Nanobody designs against an ArsR family transcriptional regulator from Cardiobacteriaceae

Target: MMQDAVRAYRRRAILSLLEYDSDYRLSLDMLDLCLEQTGQNITYDQLQTEIAWLEEQGYISRSHPSPNLTMVTLTDRGLEIARGKARAHGIRDLRPSELRDIEARR

Starting nanobody, numbered sequentially along the chain: QVQLVESGGGLVQVGGSLRLSCVVSGSVDSLMMMGWYRQAPGKRREMVADIFLNGKTFYAGSVKGRFTISRDNAKKTSYLQMNNVKPEDTGVYYCRLLSFLTYWGQGTQVTVSS

Computed backbone of the complex, before any changes:
């Protein structure tokens, strides 16, 4: 239960970081760095596990432009989740205040 | 509601300095990343600088060495110190915040005159 909540939080953070990028895309190494810098200290193996889960759900896609580079990109569905247009099982729900913030933008 | 309020914009002479401030008001879950974007007339918005919660910084190549981003987490504020400004730095500067959602300020005009 607590471990599930921690993973859901991390998955939201990953989607949020990708949405923040102008191209909705970051390298896996940059995601690792960003998560560390924002207080989400996870191992690289744990990050890869969350990325694999997110890809299986269709929220991100991975590509390998070179042997040492993995790029992570939001799908259209992943962008909807990141922006609060839909909820996703296993990903932190946006809080009522955050949903109101989205509504206020309209 | 979360609001980002920029201040400190205005007219500055080439080679001069200007300091922008952005205050976050309202309830946010975290201040994961704060940053500054700018938009010149007829141009796309471009990233200027980002600063993470722990103080790590990133800069656009065009401003590296001239601009410094900083943050005061207790005041929920970011600062952009603009030194040795150039005409190409003219534009509307937007504060940006990442807190599971991305929030934007309304913008503050910076005009560099010769």
């Amino acid at each position: 239960m607590m471990q599930d909540a921690v993973r859901a939080y991390r998955r939201r953070a990953i989607l949020s970081l990708l949405e923040y990028d102008s191209d909705y895309r970051l390298s896996l190494d940059m995601l690792d760095l960003c998560l560390e810098q924002t207080g989400q200290n996870i191992t690289y193996d744990q990050l890869q596990t969350e990325i694999a889960w997110l890809e299986e759900q269709g929220y991100i896609s991975r590509s390998h432009p070179s042997p040492n580079l993995t790029m992570v990109t939001l799908t259209d569905r992943g962008l909807e989740i990141a922006r609060g247009k839909a909820r996703a099982h296993g990903i932190r729900d946006l809080r009522p205040s955050e949903l109101r913030d989205i509504e206020a933008r309209r | 509601q979360v609001q980002l309020v920029e201040s400190g914009g205005g007219l500055v002479q080439v080679g001069g300095s200007l300091r922008l401030s952005c205050v976050v008001s309202g309830s946010v879950d975290s201040l994961m990343m704060m940053g500054w974007y700018r938009q010149a007339p007829g141009k796309r918005r471009e990233m200027v600088a980002d600063i993470f919660l722990n103080g790590k910084t990133f800069y656009a190549g065009s401003v590296k060495g001239r601009f410094t981003i900083s943050r005061d987490n207790a005041k929920k504020t970011s600062y952009l110190q603009m030194n040795n400004v150039k005409p190409e730095d003219t534009g509307v500067y937007y504060c940006r915040l990442l807190s599971f959602l991305t929030y934007w300020g309304q913008g503050t005009q910076v005009t560099v005159s010769s």

Every structure and binding outcome here was computed, and none was measured experimentally.

Design 1. The swap Y103F changed a CDR3 tyrosine that lay against the target's Asp101 and hydrogen-bonded to it. The design was predicted to bind far more weakly than the starting nanobody. No reliable complex emerged, but phenylalanine lacks only the hydroxyl, so that group's bond to the carboxylate probably mattered.

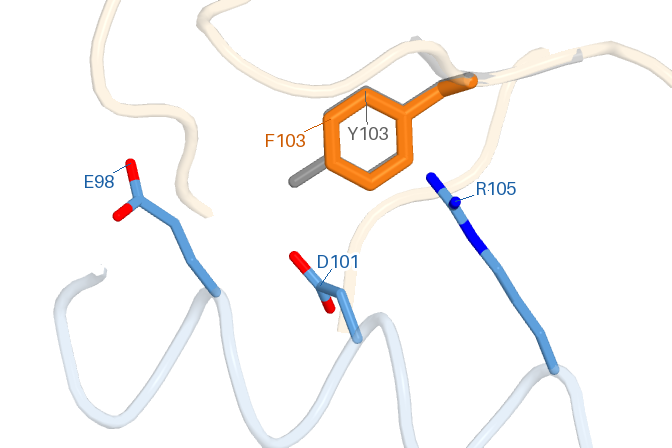
Y103F overlaid on the parent pose near target Glu98, Asp101 and Arg105, with the old side chain gray, the new one orange and target residues blue. Each close-up shows one of several predicted models, with close polar atoms joined by dashes; the text follows the consensus of the predictions, so the two can differ.

Design 2. G35R and F100N were made together. Gly35 in CDR1 had grazed the target's Tyr20, while Phe100 in CDR3 had packed against target Tyr9, Arg12, Ala13 and Arg92, its backbone bonding to Ser16. Predicted affinity decreased sharply, and the binder's placement was uncertain. Crowding by the arginine, loss of the aromatic ring or both could have been responsible.

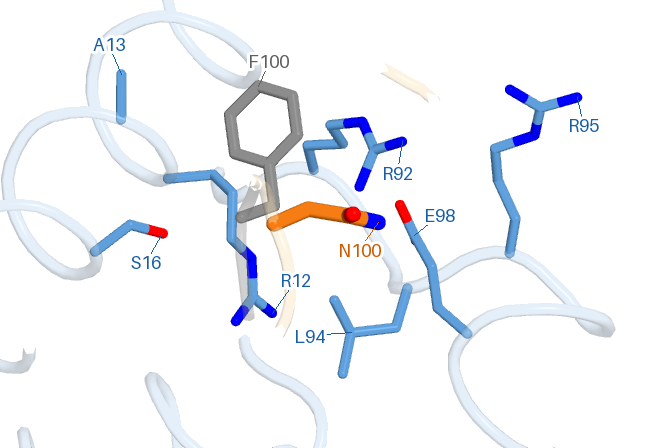
F100N overlaid on the parent pose near target Arg12, Ala13, Ser16 and Arg92.

Design 3. N54G removed a CDR2 side chain that touched and hydrogen-bonded to the target's Gln37. This design ranked higher and became the parent sequence. Gly54 kept the existing bond between the two backbones, and the binder's Gly55 and Lys56 gained backbone hydrogen bonds to Gln37. Glycine's flexibility probably let the turn settle more closely around that residue.

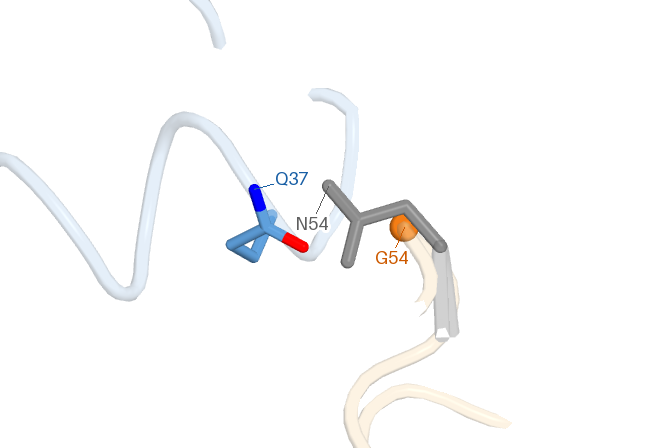
N54G beside target Gln37.

Design 4. F100R put arginine in place of the CDR3 ring that sat among target Tyr9, Arg12, Ala13 and Arg92. Predicted binding was much worse, with no dependable pose. A flat, neutral ring can lie along arginine side chains, whereas another positive charge would likely be repelled by them.

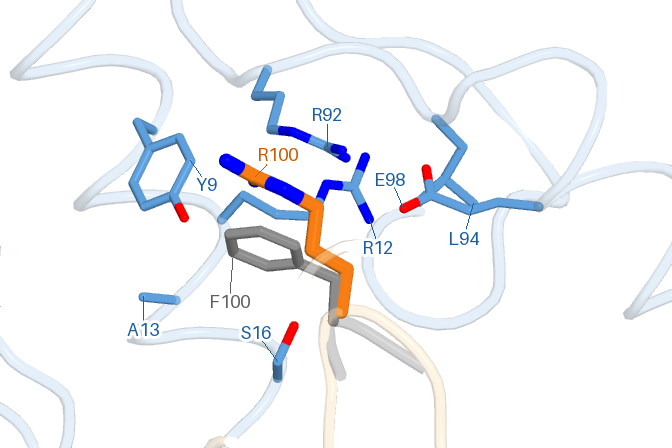
F100R overlaid on the parent pose near target Tyr9, Arg12, Ala13 and Arg92.

Design 5. This design paired F58H with L98I. Phe58 in CDR2 had rested on the target's Met30, and Leu98 in CDR3 on target Ser16, Leu17 and Tyr20. It ranked far lower than the parent sequence and could not be placed with confidence. Histidine is a more polar partner for methionine, and isoleucine branches closer to the backbone than leucine, so either swap may have spoiled the packing.

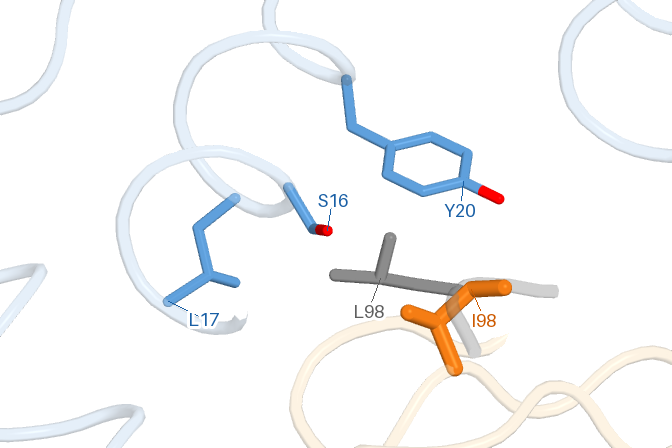
L98I with target Ser16, Leu17 and Tyr20.

Design 6. L101M replaced the CDR3 leucine that nestled against target Leu94, Glu98 and Ile102. The result was a large decrease in predicted affinity. Methionine retained those neighbors and also reached Arg83, but the binder's Gln1 and Val2 lost their contacts with target Ala104 and Asp101. The longer side chain may have shifted this edge of the interface, although the local contacts did not explain so large a drop.

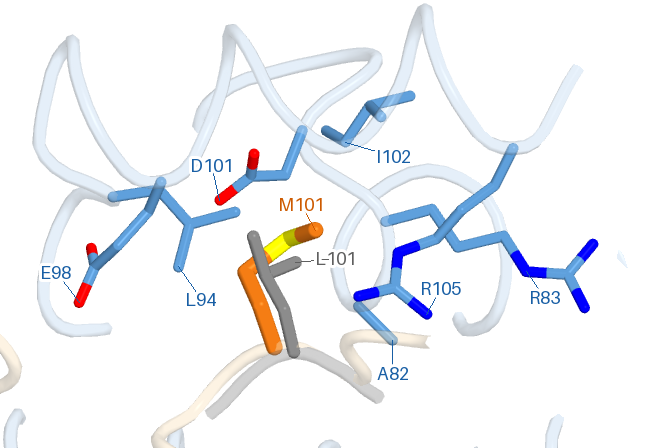
L101M among target Arg83, Leu94, Glu98 and Ile102.

Design 7. Y103D exchanged the tyrosine bonded to the target's Asp101 for an acid. The design was predicted to bind far worse, and no trustworthy arrangement was found. Aspartate would have brought negative charge toward Asp101 and, like phenylalanine, could not supply the tyrosine's hydroxyl.

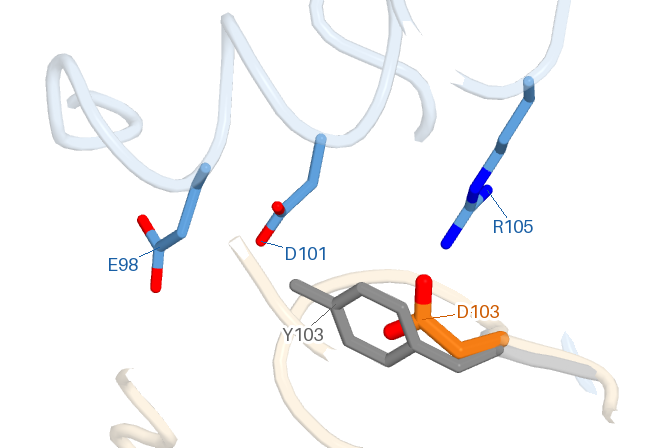
Y103D overlaid on the parent pose near target Glu98, Asp101 and Arg105.

Design 8. L98H altered the leucine lying on the target helix at Ser16, Leu17 and Tyr20. It ranked well below the parent sequence, without a credible pose. A flat, polar imidazole was probably a poor substitute for leucine's branched hydrocarbon on this largely nonpolar patch.

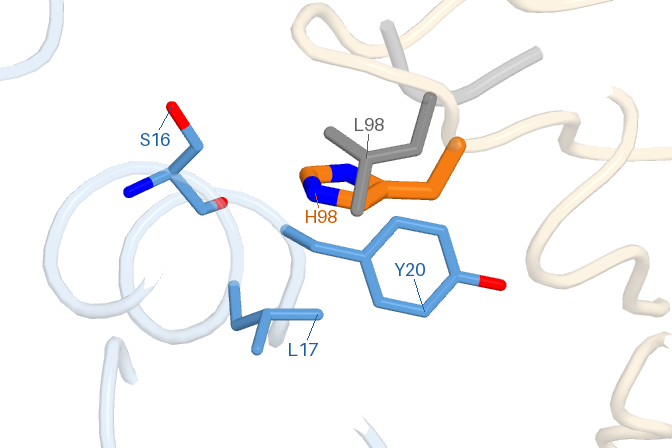
L98H with target Ser16, Leu17 and Tyr20.

Design 9. Two swaps came together, D29S and K56L. Asp29 in CDR1 had formed a salt bridge with the target's Arg92 but also sat near the like-charged Glu98, and Lys56 in CDR2 had leaned on target Gln37. The design was predicted to bind more tightly, and both swaps were carried forward. Ser29 hydrogen-bonded to Arg92 and Glu98, while Leu56 kept the packing and backbone bond at Gln37 and added contact with Leu33. The binder's Gln1 left target Ala104. Relief of charge repulsion and extra hydrophobic packing were both plausible causes, and neither was tested alone.

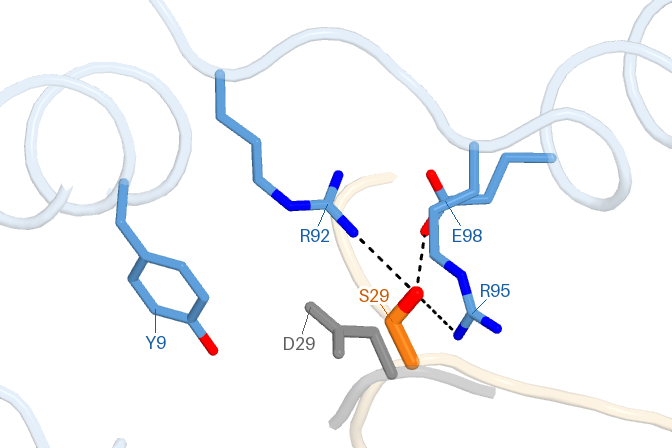
D29S near target Tyr9, Arg92, Arg95 and Glu98.

Design 10. L101P targeted the CDR3 leucine, which in the parent sequence now touched target Arg83 as well as Leu94, Glu98 and Ile102. Predicted affinity decreased steeply, and the complex could not be modelled reliably. Proline has less reach and restricts the backbone, so it may have both emptied the pocket and distorted the loop.

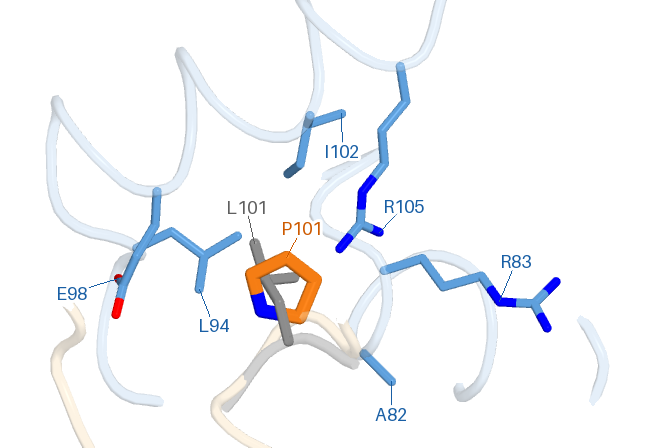
L101P overlaid on the parent pose near target Arg83, Leu94, Glu98 and Ile102.

Design 11. L101N placed a small amide where leucine had packed between target Arg83, Leu94, Glu98 and Ile102. This design ranked far lower. Asparagine hydrogen-bonded to the backbone of Glu98 but packed only against Ile102, and the binder's Thr102 lost its backbone bond to target Arg105. The new polar contact apparently could not repay the lost fit.

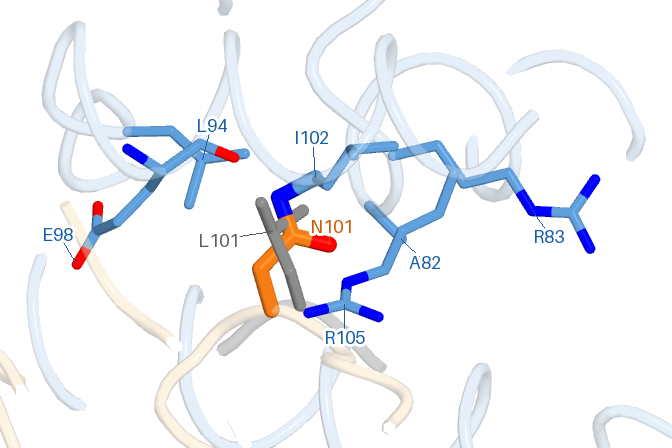
L101N among target Arg83, Leu94, Glu98 and Ile102.

Design 12. R96H and F100V both changed CDR3. Arg96 had packed on the target's Tyr20 and bonded to its backbone, and Phe100 had covered target Tyr9, Arg12, Ala13 and Arg92. The pair was predicted to bind more weakly. His96 still touched and hydrogen-bonded to Tyr20, but the bond to its backbone was gone. Val100 kept the Ser16 bond and Arg12 contact and touched Glu98, while losing the ring's other partners. Elsewhere the binder's Phe52 gained target Leu17, but Val2 and Ser29 lost bonds to target Asp101 and Arg92. Shorter reach at either swapped position could have caused the decline.

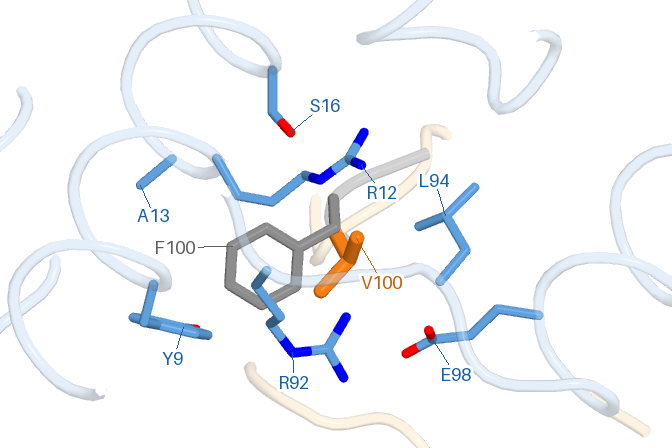
F100V near target Tyr9, Arg12, Ala13, Arg92 and Glu98.

Design 13. L101R introduced a long, charged side chain in place of the leucine contacting target Arg83, Leu94, Glu98 and Ile102. Predicted binding was worse, though by less than with the other swaps here. Arginine kept the first three neighbors and bonded to the Glu98 backbone, but missed Ile102. The binder's Thr102 and Tyr103 also lost their bonds to target Arg105 and Asp101. Since methionine had fared poorly too, the site seemed to favor leucine's particular shape over hydrophobicity alone.

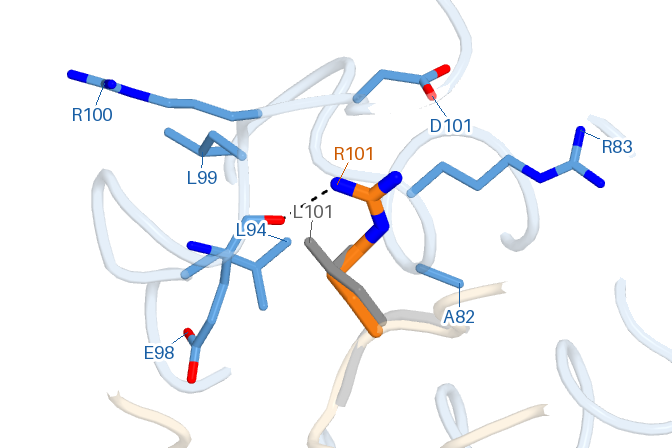
L101R near target Arg83, Leu94, Glu98 and Asp101.

Design 14. L98T and S99R changed adjacent CDR3 residues. Leu98 had packed on target Ser16, Leu17 and Tyr20, whereas Ser99 had only brushed the target's Glu98. The design ranked far lower and yielded no convincing complex. Threonine's smaller, more polar side chain may have weakened the packing, but the bulky arginine could equally have disturbed the loop.

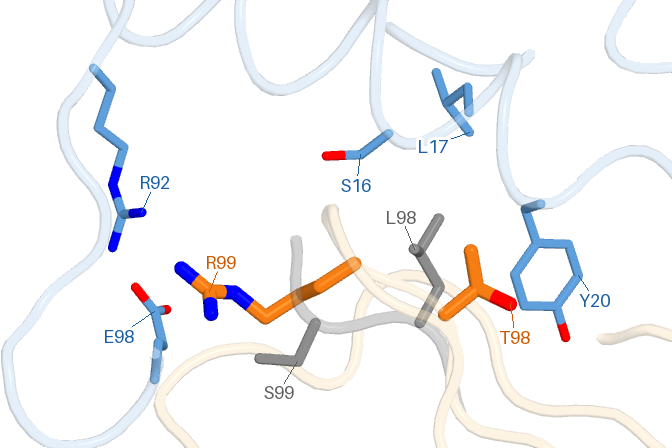
L98T and S99R overlaid on the parent pose near target Ser16, Leu17, Tyr20, Arg92 and Glu98.

Design 15. M33I replaced a CDR1 methionine that rested against the target's Tyr20. Predicted affinity increased, and this became the parent sequence. Ile33 packed on the same tyrosine, so the contacts did not account for the gain. A stiffer, branched side chain may have fitted the ring with less loss of freedom.

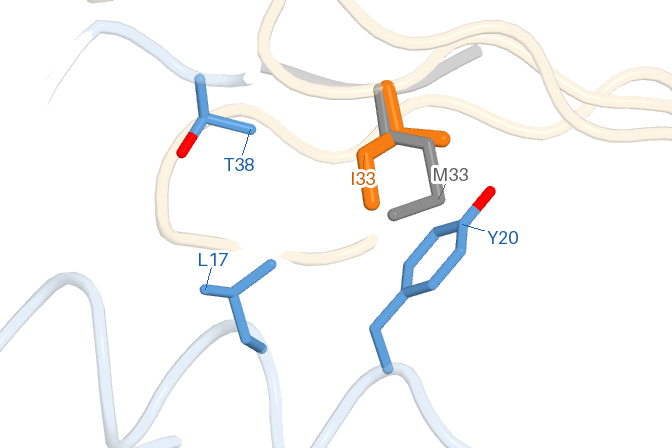
M33I near target Leu17, Tyr20 and Thr38.

Design 16. R96Y swapped out the CDR3 arginine that lay against the target's Tyr20 and hydrogen-bonded to both its side chain and backbone. The design was predicted to bind much more weakly. Tyr96 still touched and bonded to Tyr20 but, like histidine, missed its backbone. The binder's Asp50 no longer packed on Tyr20, and its Leu98 lost target Ser16 and Leu17, suggesting that the rigid ring had displaced neighboring contacts.

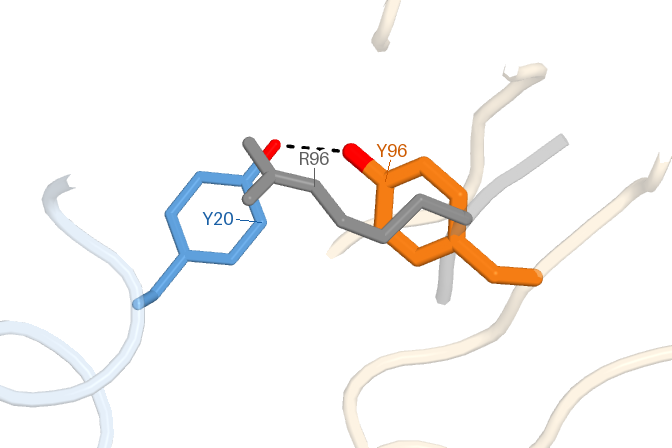
R96Y beside target Tyr20.

Design 17. G55N added a side chain to the CDR2 glycine whose backbone bonded to the target's Gln37. Predicted binding was essentially unchanged, and the swap was not kept. Asn55 lost that bond and made only glancing contact with Gln37, so this particular bond appeared dispensable.

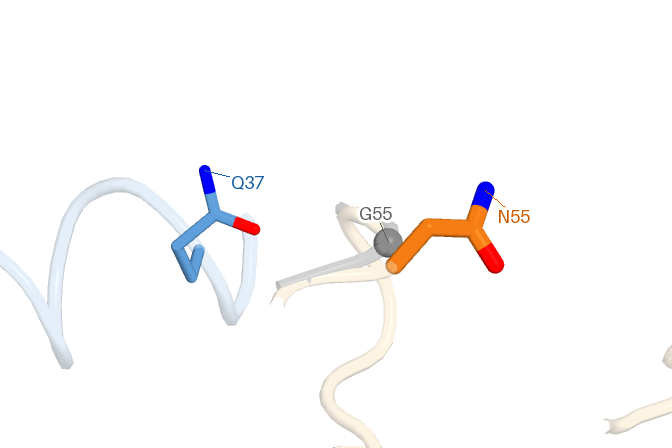
G55N beside target Gln37.

The best overall was design 15, carrying D29S, M33I, N54G and K56L. It ranked far higher than the starting nanobody, and its interface was predicted with confidence.

Final sequence: QVQLVESGGGLVQVGGSLRLSCVVSGSVSSLMIMGWYRQAPGKRREMVADIFLGGLTFYAGSVKGRFTISRDNAKKTSYLQMNNVKPEDTGVYYCRLLSFLTYWGQGTQVTVSS

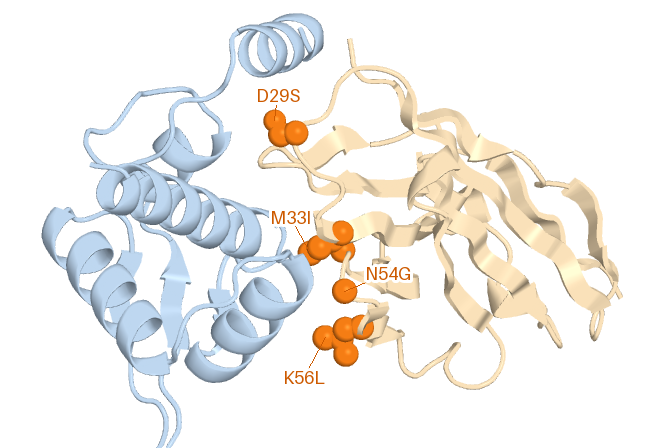
The whole final complex, with the target pale blue, the binder pale orange and side chains that differ from the start as orange spheres.

The predictions favored keeping the CDR3 side chains that carried the interface. These were Arg96 reaching the backbone of target Tyr20, Leu98 on target Ser16, Leu17 and Tyr20, the neutral Phe100 ring between target Arg12 and Arg92, Leu101 against target Leu94 and Ile102, and the Tyr103 hydroxyl at target Asp101. Every design that altered this loop ranked lower, even with swaps as mild as Y103F and L101M.

The predicted gains came from CDR1 and CDR2. They favored a branched hydrophobic residue at binder position 33 against target Tyr20, and glycine at 54 to bring the turn's backbone onto target Gln37. They also favored, as a pair, a small neutral hydrogen-bonding residue at 29 between target Arg92 and Glu98 and a leucine at 56 reaching target Leu33. Position 55 tolerated asparagine. The changes to avoid, on these predictions, were polar or charged replacements for the binder's Leu98, Phe100 and Leu101, a ring in place of Arg96, and loss of the hydroxyl at Tyr103.